Q: The target is the methylated-DNA--protein-cysteine methyltransferase of a Chloroflexota bacterium.

Target sequence: MQYNYSIIETPIGSLSILADNKSLKMLKFSDSFQSFEKNLSMSKILRKKNIVLQNTEKQIQEYFRKERKIFDIPLDISLGTTFQQTVWKSLIDIEYGSLASYADIARNIKHPNAYRAVGNANNSNPISIIIPCHRVVGSNGNLSGYGGGIDKKKFLIDLEGQHD

Starting nanobody, numbered sequentially along the chain: QVQLQESGGGLVQAGGSLRLSCAASEHTLDPIAVGWFRQAPGKEREFVAAIRLNLGITYYADSVKGRFTISRDNAKRTQYLQMSSLKPEDTAVYYCAAKRTLRSPRKEEHYDYWGQGTQVTVSS

The predicted pose of the binder on its target:
């Protein structure tokens, strides 16, 4: 399996993006990328943009310019466990400019007592921004864990509130 | 039943300032976000400003950005709308609102509790 890799510059840091010729596999702030490289060690990685990476870069840039609210990029999250994939799919249903609690997500996936496990899955999200883990907060609106830091999470929430 | 009550409305000259206040009838309301909406005669009610209480993130309609400031005194459980550089087109009934959901604060259908409204009239 061949993967292509590139970097997108954003107002809040560099994003590392990884795709095969069909789907996006990873989008992470570059300072948090190392945890996913283990799963890709069996594959060739080329520093070259394919069509998936080109479309991803375009849509991410539109998002930061407040021109895009919804992404249209094929995603592959199959490296996640069944539980992780269930959580990540439910995150996509959180509207731009809205938030949800970990308890809300746990209820939505029909595991209402699993809010701590939902938090763990949320923090393991392989495709930041597009799978909107930044939209998940505590029931009182408090922030907790985010890849790349809480300041990036607050920035994304604020960005979406300004454009909504 | 929890009710919100606005105060501070009135008549003001264009370019002037006015401060609206909003308090709950009971101090047991514990909202996640609070906001202000307005309705001019013959128009639909529109979003003005909101604040998420724990995050401190503020939201403003484009038409009021830079002129209006929303704030919350959590100890008094009172929200304020400081209005400056007022224009005749700001004339409306202003409603305060509160919500206990995390959904977007810009949309009126997301708010659970509403005040009766206070008239603001800006003369030219």
């Amino acid at each position: 399996m061949q993967y292509n890799y590139s970097i997108i510059e954003t107002p809040i840091g560099s994003l590392s993006i990884l795709a095969d010729n069909k789907s996006l596999k990873m989008l992470k702030f570059s300072d948090s990328f190392q945890s996913f490289e283990k799963n890709l060690s069996m594959s060739k990685i080329l520093r070259k943009k394919n069509i998936v990476l080109q479309n991803t870069e375009k849509q991410i840039q539109e998002y930061f310019r407040k021109e895009r609210k919804i992404f249209d990029i094929p995603l592959d999250i199959s490296l996640g466990t069944t539980f992780q994939q269930t959580v990540w799919k439910s995150l996509i249903d959180i509207e731009y400019g809205s938030l949800a609690s970990y308890a809300d997500i746990a209820r939505n996936i029909k595991h209402p007592n699993a809010y701590r496990a939902v938090g763990n899955a949320n923090n393991s999200n392989p495709i930041s921004i597009i799978i909107p883990c930044h939209r998940v907060v505590g029931s009182n609106g408090n922030l907790s864990g985010y890849g790349g830091g809480i300041d990036k999470k607050k920035f994304l929430i604020d960005l979406e509130g300004q454009h909504d | 039943q929890v009710q919100l009550q606005e105060s501070g409305g009135g008549l003001v000259q264009a370019g002037g300032s006015l401060r609206l206040s909003c308090a709950a009838s009971e101090h047991t309301l514990d909202p996640i976000a609070v906001g202000w909406f307005r309705q001019a005669p013959g128009k639909e009610r529109e979003f003005v400003a909101a604040i998420r209480l724990n995050l401190g993130i503020t939201y403003y309609a484009d038409s009021v950005k830079g002129r209006f400031t929303i704030s919350r005194d959590n100890a008094k459980r009172t929200q304020y709308l400081q209005m400056s550089s007022l224009k005749p087109e700001d004339t409306a009934v202003y409603y305060c609102a509160a919500k206990r959901t995390l959904r977007s604060p810009r949309k009126e259908e997301h708010y659970d509790y509403w005040g009766q409204g206070t008239q603001v009239t800006v003369s030219s």

A: Every structure here is computed, and each effect on binding is a prediction rather than a measurement.

Q: The first round makes I57→H in the nanobody's CDR2. What happens?

A: Predicted affinity decreases. I57 rests against the target's helical residues I157 and D158, whereas the histidine variant cannot be placed reliably. A polar ring may suit this partly hydrophobic surface less well than an aliphatic chain.

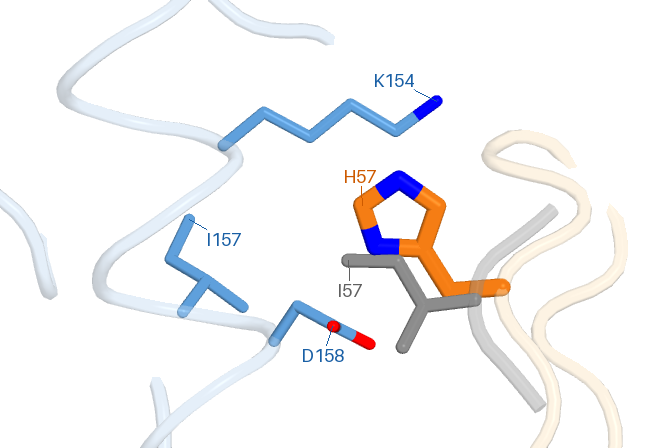
I57→H overlaid on the parent's pose near target K154, I157 and D158, with the old side chain gray, the new one orange and target residues blue. These views use one predicted model apiece and draw its polar contacts as dashes; some don't hold up in repeat predictions, and the text doesn't count them.

Q: What about N54→D, also in CDR2?

A: Predicted binding is greatly reduced. N54 touches the target's N140 and hydrogen-bonds to its backbone; with aspartate, the pose becomes uncertain. The similar shape suggests that the trouble is the added negative charge or the lost amide donor.

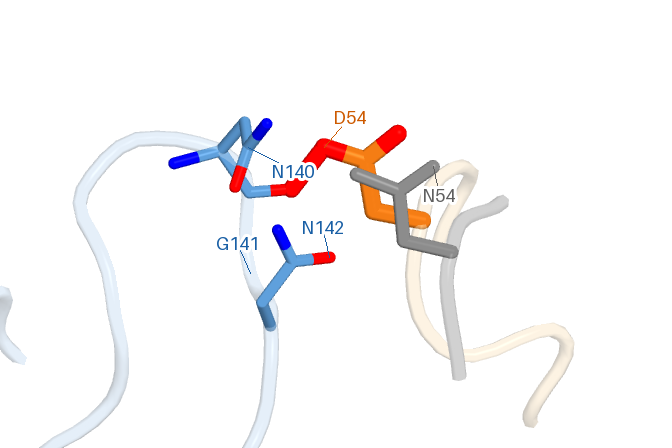
N54→D beside target N140, G141 and N142.

Q: How does T58→A fare in the same loop?

A: It is predicted to be neutral. Neither threonine nor alanine keeps up a contact with the target, so there seems little to lose or gain. The starting design remains the parent.

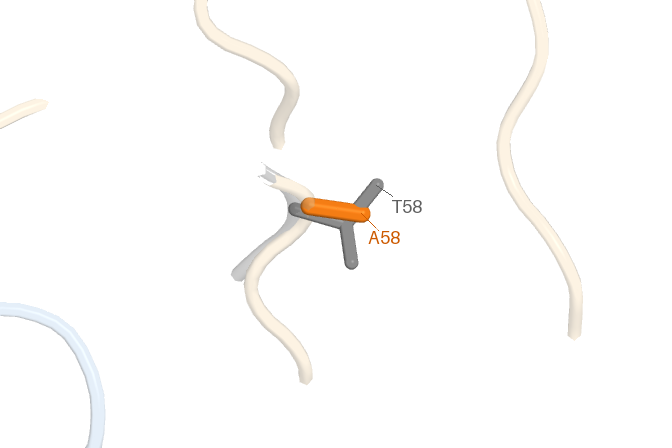
T58→A, with no target residue near enough to draw.

Q: What does R52→F do in CDR2?

A: The variant is less likely to bind, by the model. R52 hydrogen-bonds to the backbone of target G97 and lies against L99. Phenylalanine's side chain cannot make that bond, which may contribute, but no dependable pose emerges.

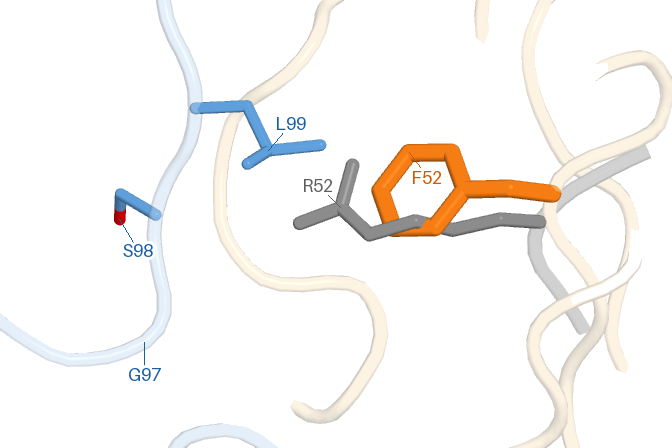
R52→F with target G97, S98 and L99.

Q: And R103→I, in CDR3?

A: It ranks far lower. R103 forms a salt bridge with the target's E95, while the isoleucine variant has no trustworthy placement. A branched, uncharged side chain may be a poor replacement for a long, positive one here.

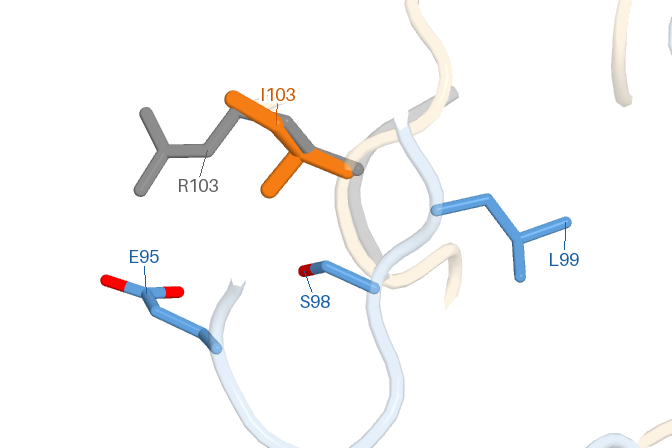
R103→I overlaid on the parent's pose near target E95, S98 and L99.

Q: What is the effect of R52→M?

A: It is predicted to be deleterious. Methionine is long and flexible, and could in principle cover target L99, but it lacks arginine's donors for the G97 backbone. The model is unsure how this variant sits.

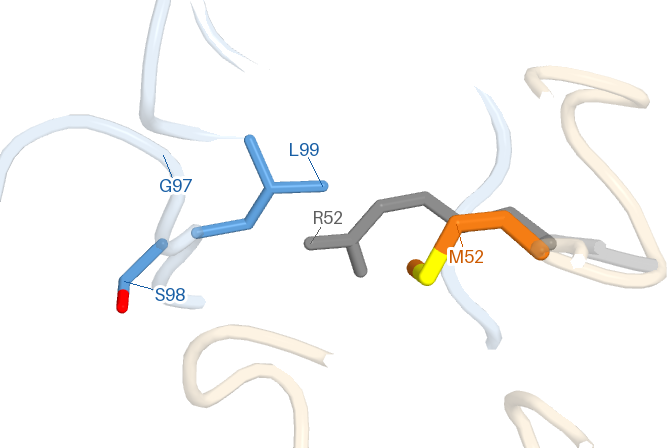
R52→M next to target G97, S98 and L99.

Q: How about R52→Q?

A: Predicted affinity decreases again, and the binding geometry is unresolved. Glutamine can donate hydrogen bonds, so that ability alone apparently does not replace arginine's contacts with target G97 and L99. Size or reach may matter.

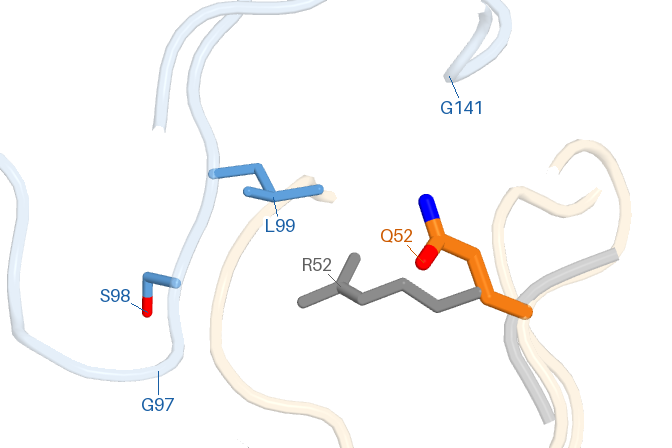
R52→Q overlaid on the parent's pose near target G97, S98, L99 and G141.

Q: What comes of S104→N in CDR3?

A: Predicted binding is improved, and this becomes the parent. Serine's hydrogen bond to target D164 goes, but asparagine settles against G97 and keeps the bond from its own backbone to S98. The nanobody's framework residue K65 also gains a hydrogen bond to the backbone of target Q162. The benefit may therefore combine a closer local fit with a small shift across the interface.

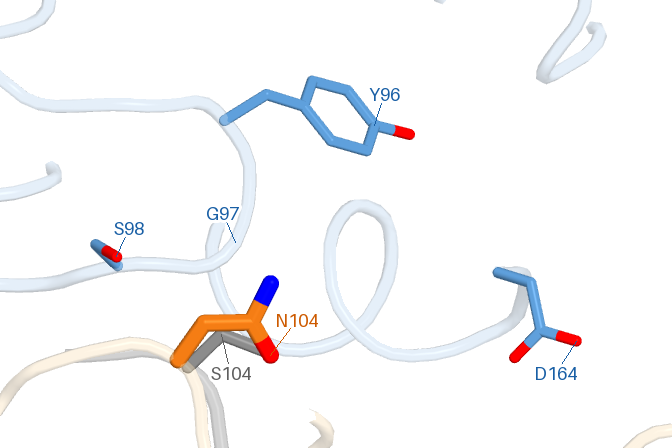
S104→N among target Y96, G97, S98 and D164.

Q: With N104 in place, what does R106→F do in CDR3?

A: It makes the design much less likely to bind, by the model. R106 hydrogen-bonds to the backbones of target G161 and H163, leans on H163 and D164, and forms a salt bridge with D164. Phenylalanine offers neither donors nor charge, which probably explains why no reliable pose is found.

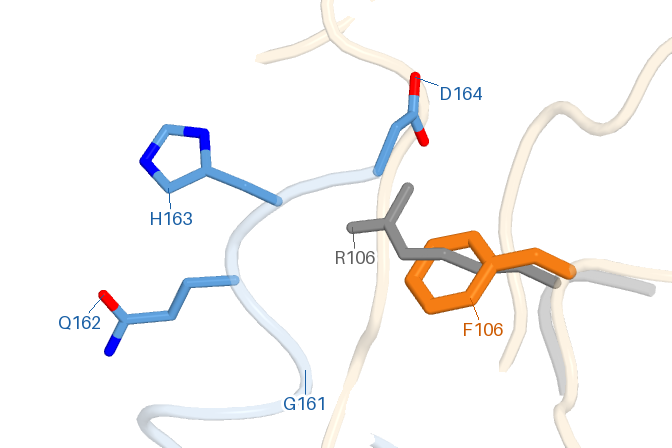
R106→F overlaid on the parent's pose near target G161, Q162, H163 and D164.

Q: Where does I57→L rank?

A: Far higher, and it is carried forward alongside N104. In this parent isoleucine touches the target's K154, I157 and D158, and leucine touches the same residues, so the contacts do not explain the gain. Branching farther from the backbone may let leucine fit the helix more comfortably.

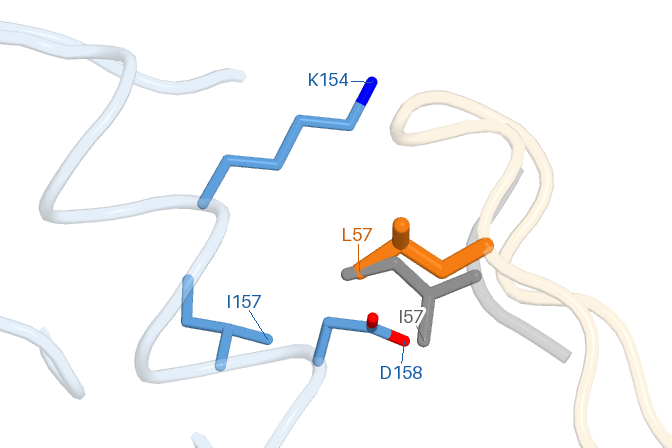
I57→L against target K154, I157 and D158.

Q: What follows from N104→L?

A: Predicted affinity decreases sharply. Leucine still meets target G97, but the bond from its backbone to S98 disappears, and the nanobody's R106 loses its packing against H163. Serine and asparagine both keep that bond, so a bulkier, nonpolar residue may nudge CDR3 out of position.

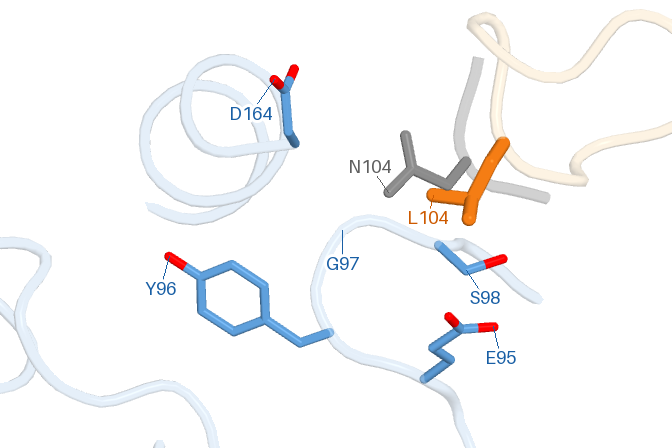
N104→L near target E95, Y96, G97, S98 and D164.

Q: And I32→H, in CDR1?

A: Predicted binding is essentially unchanged, so the parent keeps I32. Both residues touch target N140, and histidine adds a hydrogen bond to the backbone of S139. That bond may only repay the cost of taking polar groups out of water.

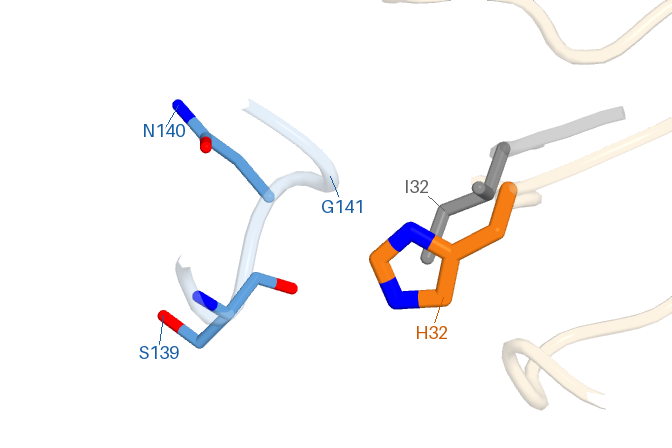
I32→H beside target S139, N140 and G141.

Q: What does the model make of R106→Y?

A: It is predicted to be strongly deleterious. In the current parent, R106 bonds to the backbones of target G161 and Q162 and lies along H163 and D164. The tyrosine variant cannot be positioned with confidence, suggesting that one hydroxyl on a rigid ring is no substitute for arginine's several donors.

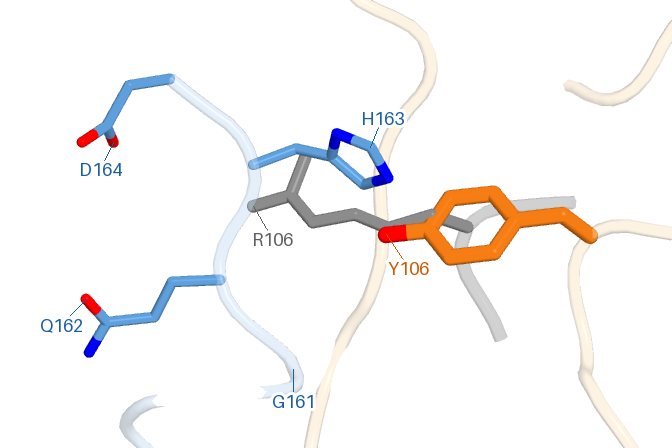
R106→Y with target G161, Q162, H163 and D164.

Q: And R106→L?

A: This ranks far lower too. Leucine touches only target G161, giving up arginine's hydrogen bonds and its contact with H163 and D164. The nanobody's K107 gains a salt bridge to target E95, but that apparently falls well short of compensating.

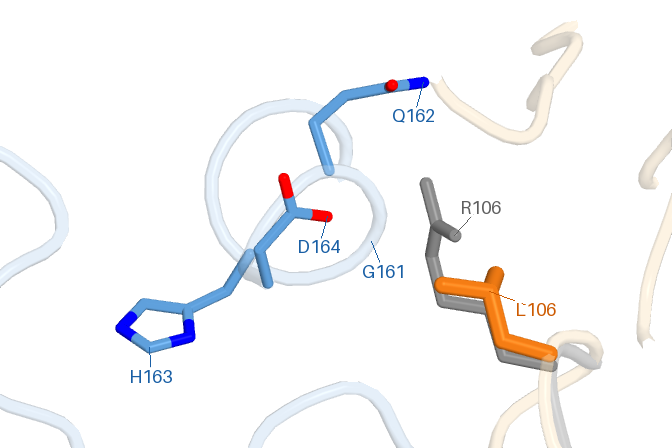
R106→L facing target G161, Q162, H163 and D164.

Q: How does R52→S turn out?

A: Predicted binding is heavily reduced, with no clear pose. Serine is probably too short either to reach the backbone of target G97 or to cover L99, as arginine does.

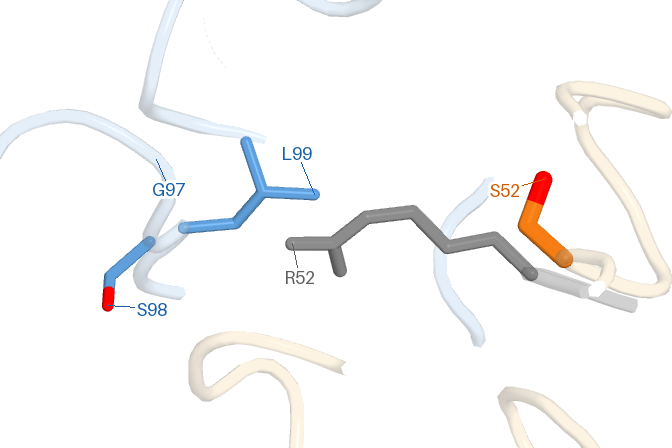
R52→S near target G97, S98 and L99.

Q: What about R103→K?

A: The substitution is predicted to be beneficial and joins L57 and N104 in the parent. By this stage R103 no longer shows its salt bridge to target E95 and merely grazes S98 and L99, as does lysine. The contacts leave the gain unexplained, though the contrast with isoleucine suggests that a flexible, positive side chain suits the site.

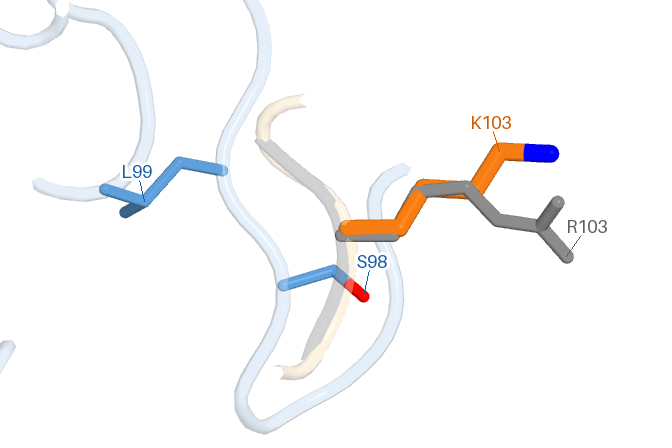
R103→K beside target S98 and L99.

Q: What happens with R52→W?

A: It ranks about level with the parent, which keeps R52. Tryptophan loses the hydrogen bond to target G97 but stays against L99, and the nanobody's Y59 gains contact with target D158. That bond is thus dispensable here. Tryptophan's broad ring may compensate where smaller replacements cannot, although those are assessed in earlier parents.

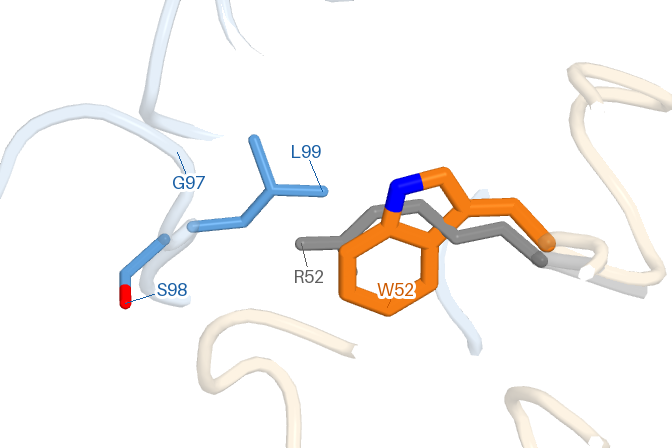
R52→W with target G97, S98 and L99.

Q: And P31→L, in CDR1?

A: Predicted affinity stays about the same. Neither proline nor leucine has a lasting contact with the target, which fits the lack of effect, and P31 is retained.

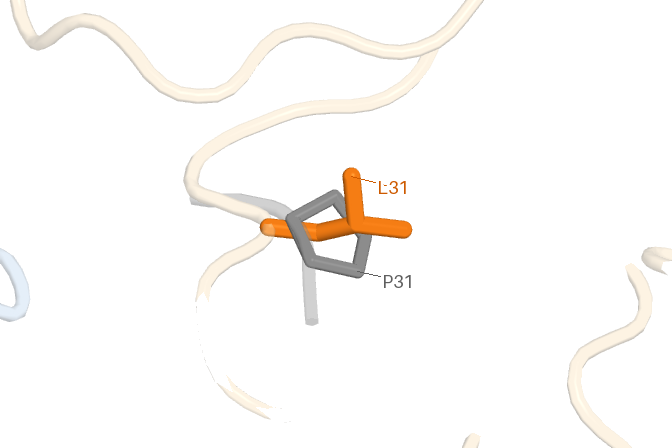
P31→L, with no target residue within drawing range.

Q: Which design is best overall?

A: The one combining I57→L, R103→K and S104→N. It ranks far higher than the start, and its interface is predicted with confidence.

Final sequence: QVQLQESGGGLVQAGGSLRLSCAASEHTLDPIAVGWFRQAPGKEREFVAAIRLNLGLTYYADSVKGRFTISRDNAKRTQYLQMSSLKPEDTAVYYCAAKRTLKNPRKEEHYDYWGQGTQVTVSS

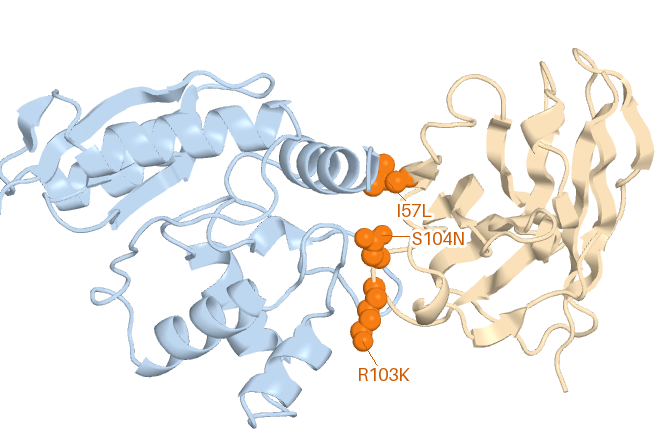
The final complex, with the target pale blue, the nanobody pale orange and the side chains that differ from the start as orange spheres.

Q: What does this target want from a binder?

A: The predictions favor hydrogen bonds to the backbone of its loops, combined with close-fitting hydrophobic contacts. In CDR2, they favor leucine at 57 against the target's K154, I157 and D158, and asparagine at 54 for the N140 backbone. Position 52 seems to need a large side chain against L99, either arginine, which also bonds to G97, or tryptophan.

In CDR3, they favor lysine at 103, asparagine at 104 beside target G97 and S98, and arginine at 106 to engage the stretch from G161 to D164. The nanobody's L102 also lies against target L99, A100, S101 and V137, while its L55, Y59 and K65 meet L143, G161 and Q162 respectively. These positions are never varied, so their preferences are unknown.

The predictions argue against aspartate at 54, histidine at 57, smaller side chains at 52, isoleucine at 103, leucine at 104, and aromatic or aliphatic replacements at 106. The substitutions tried at 31, 32 and 58 make little predicted difference.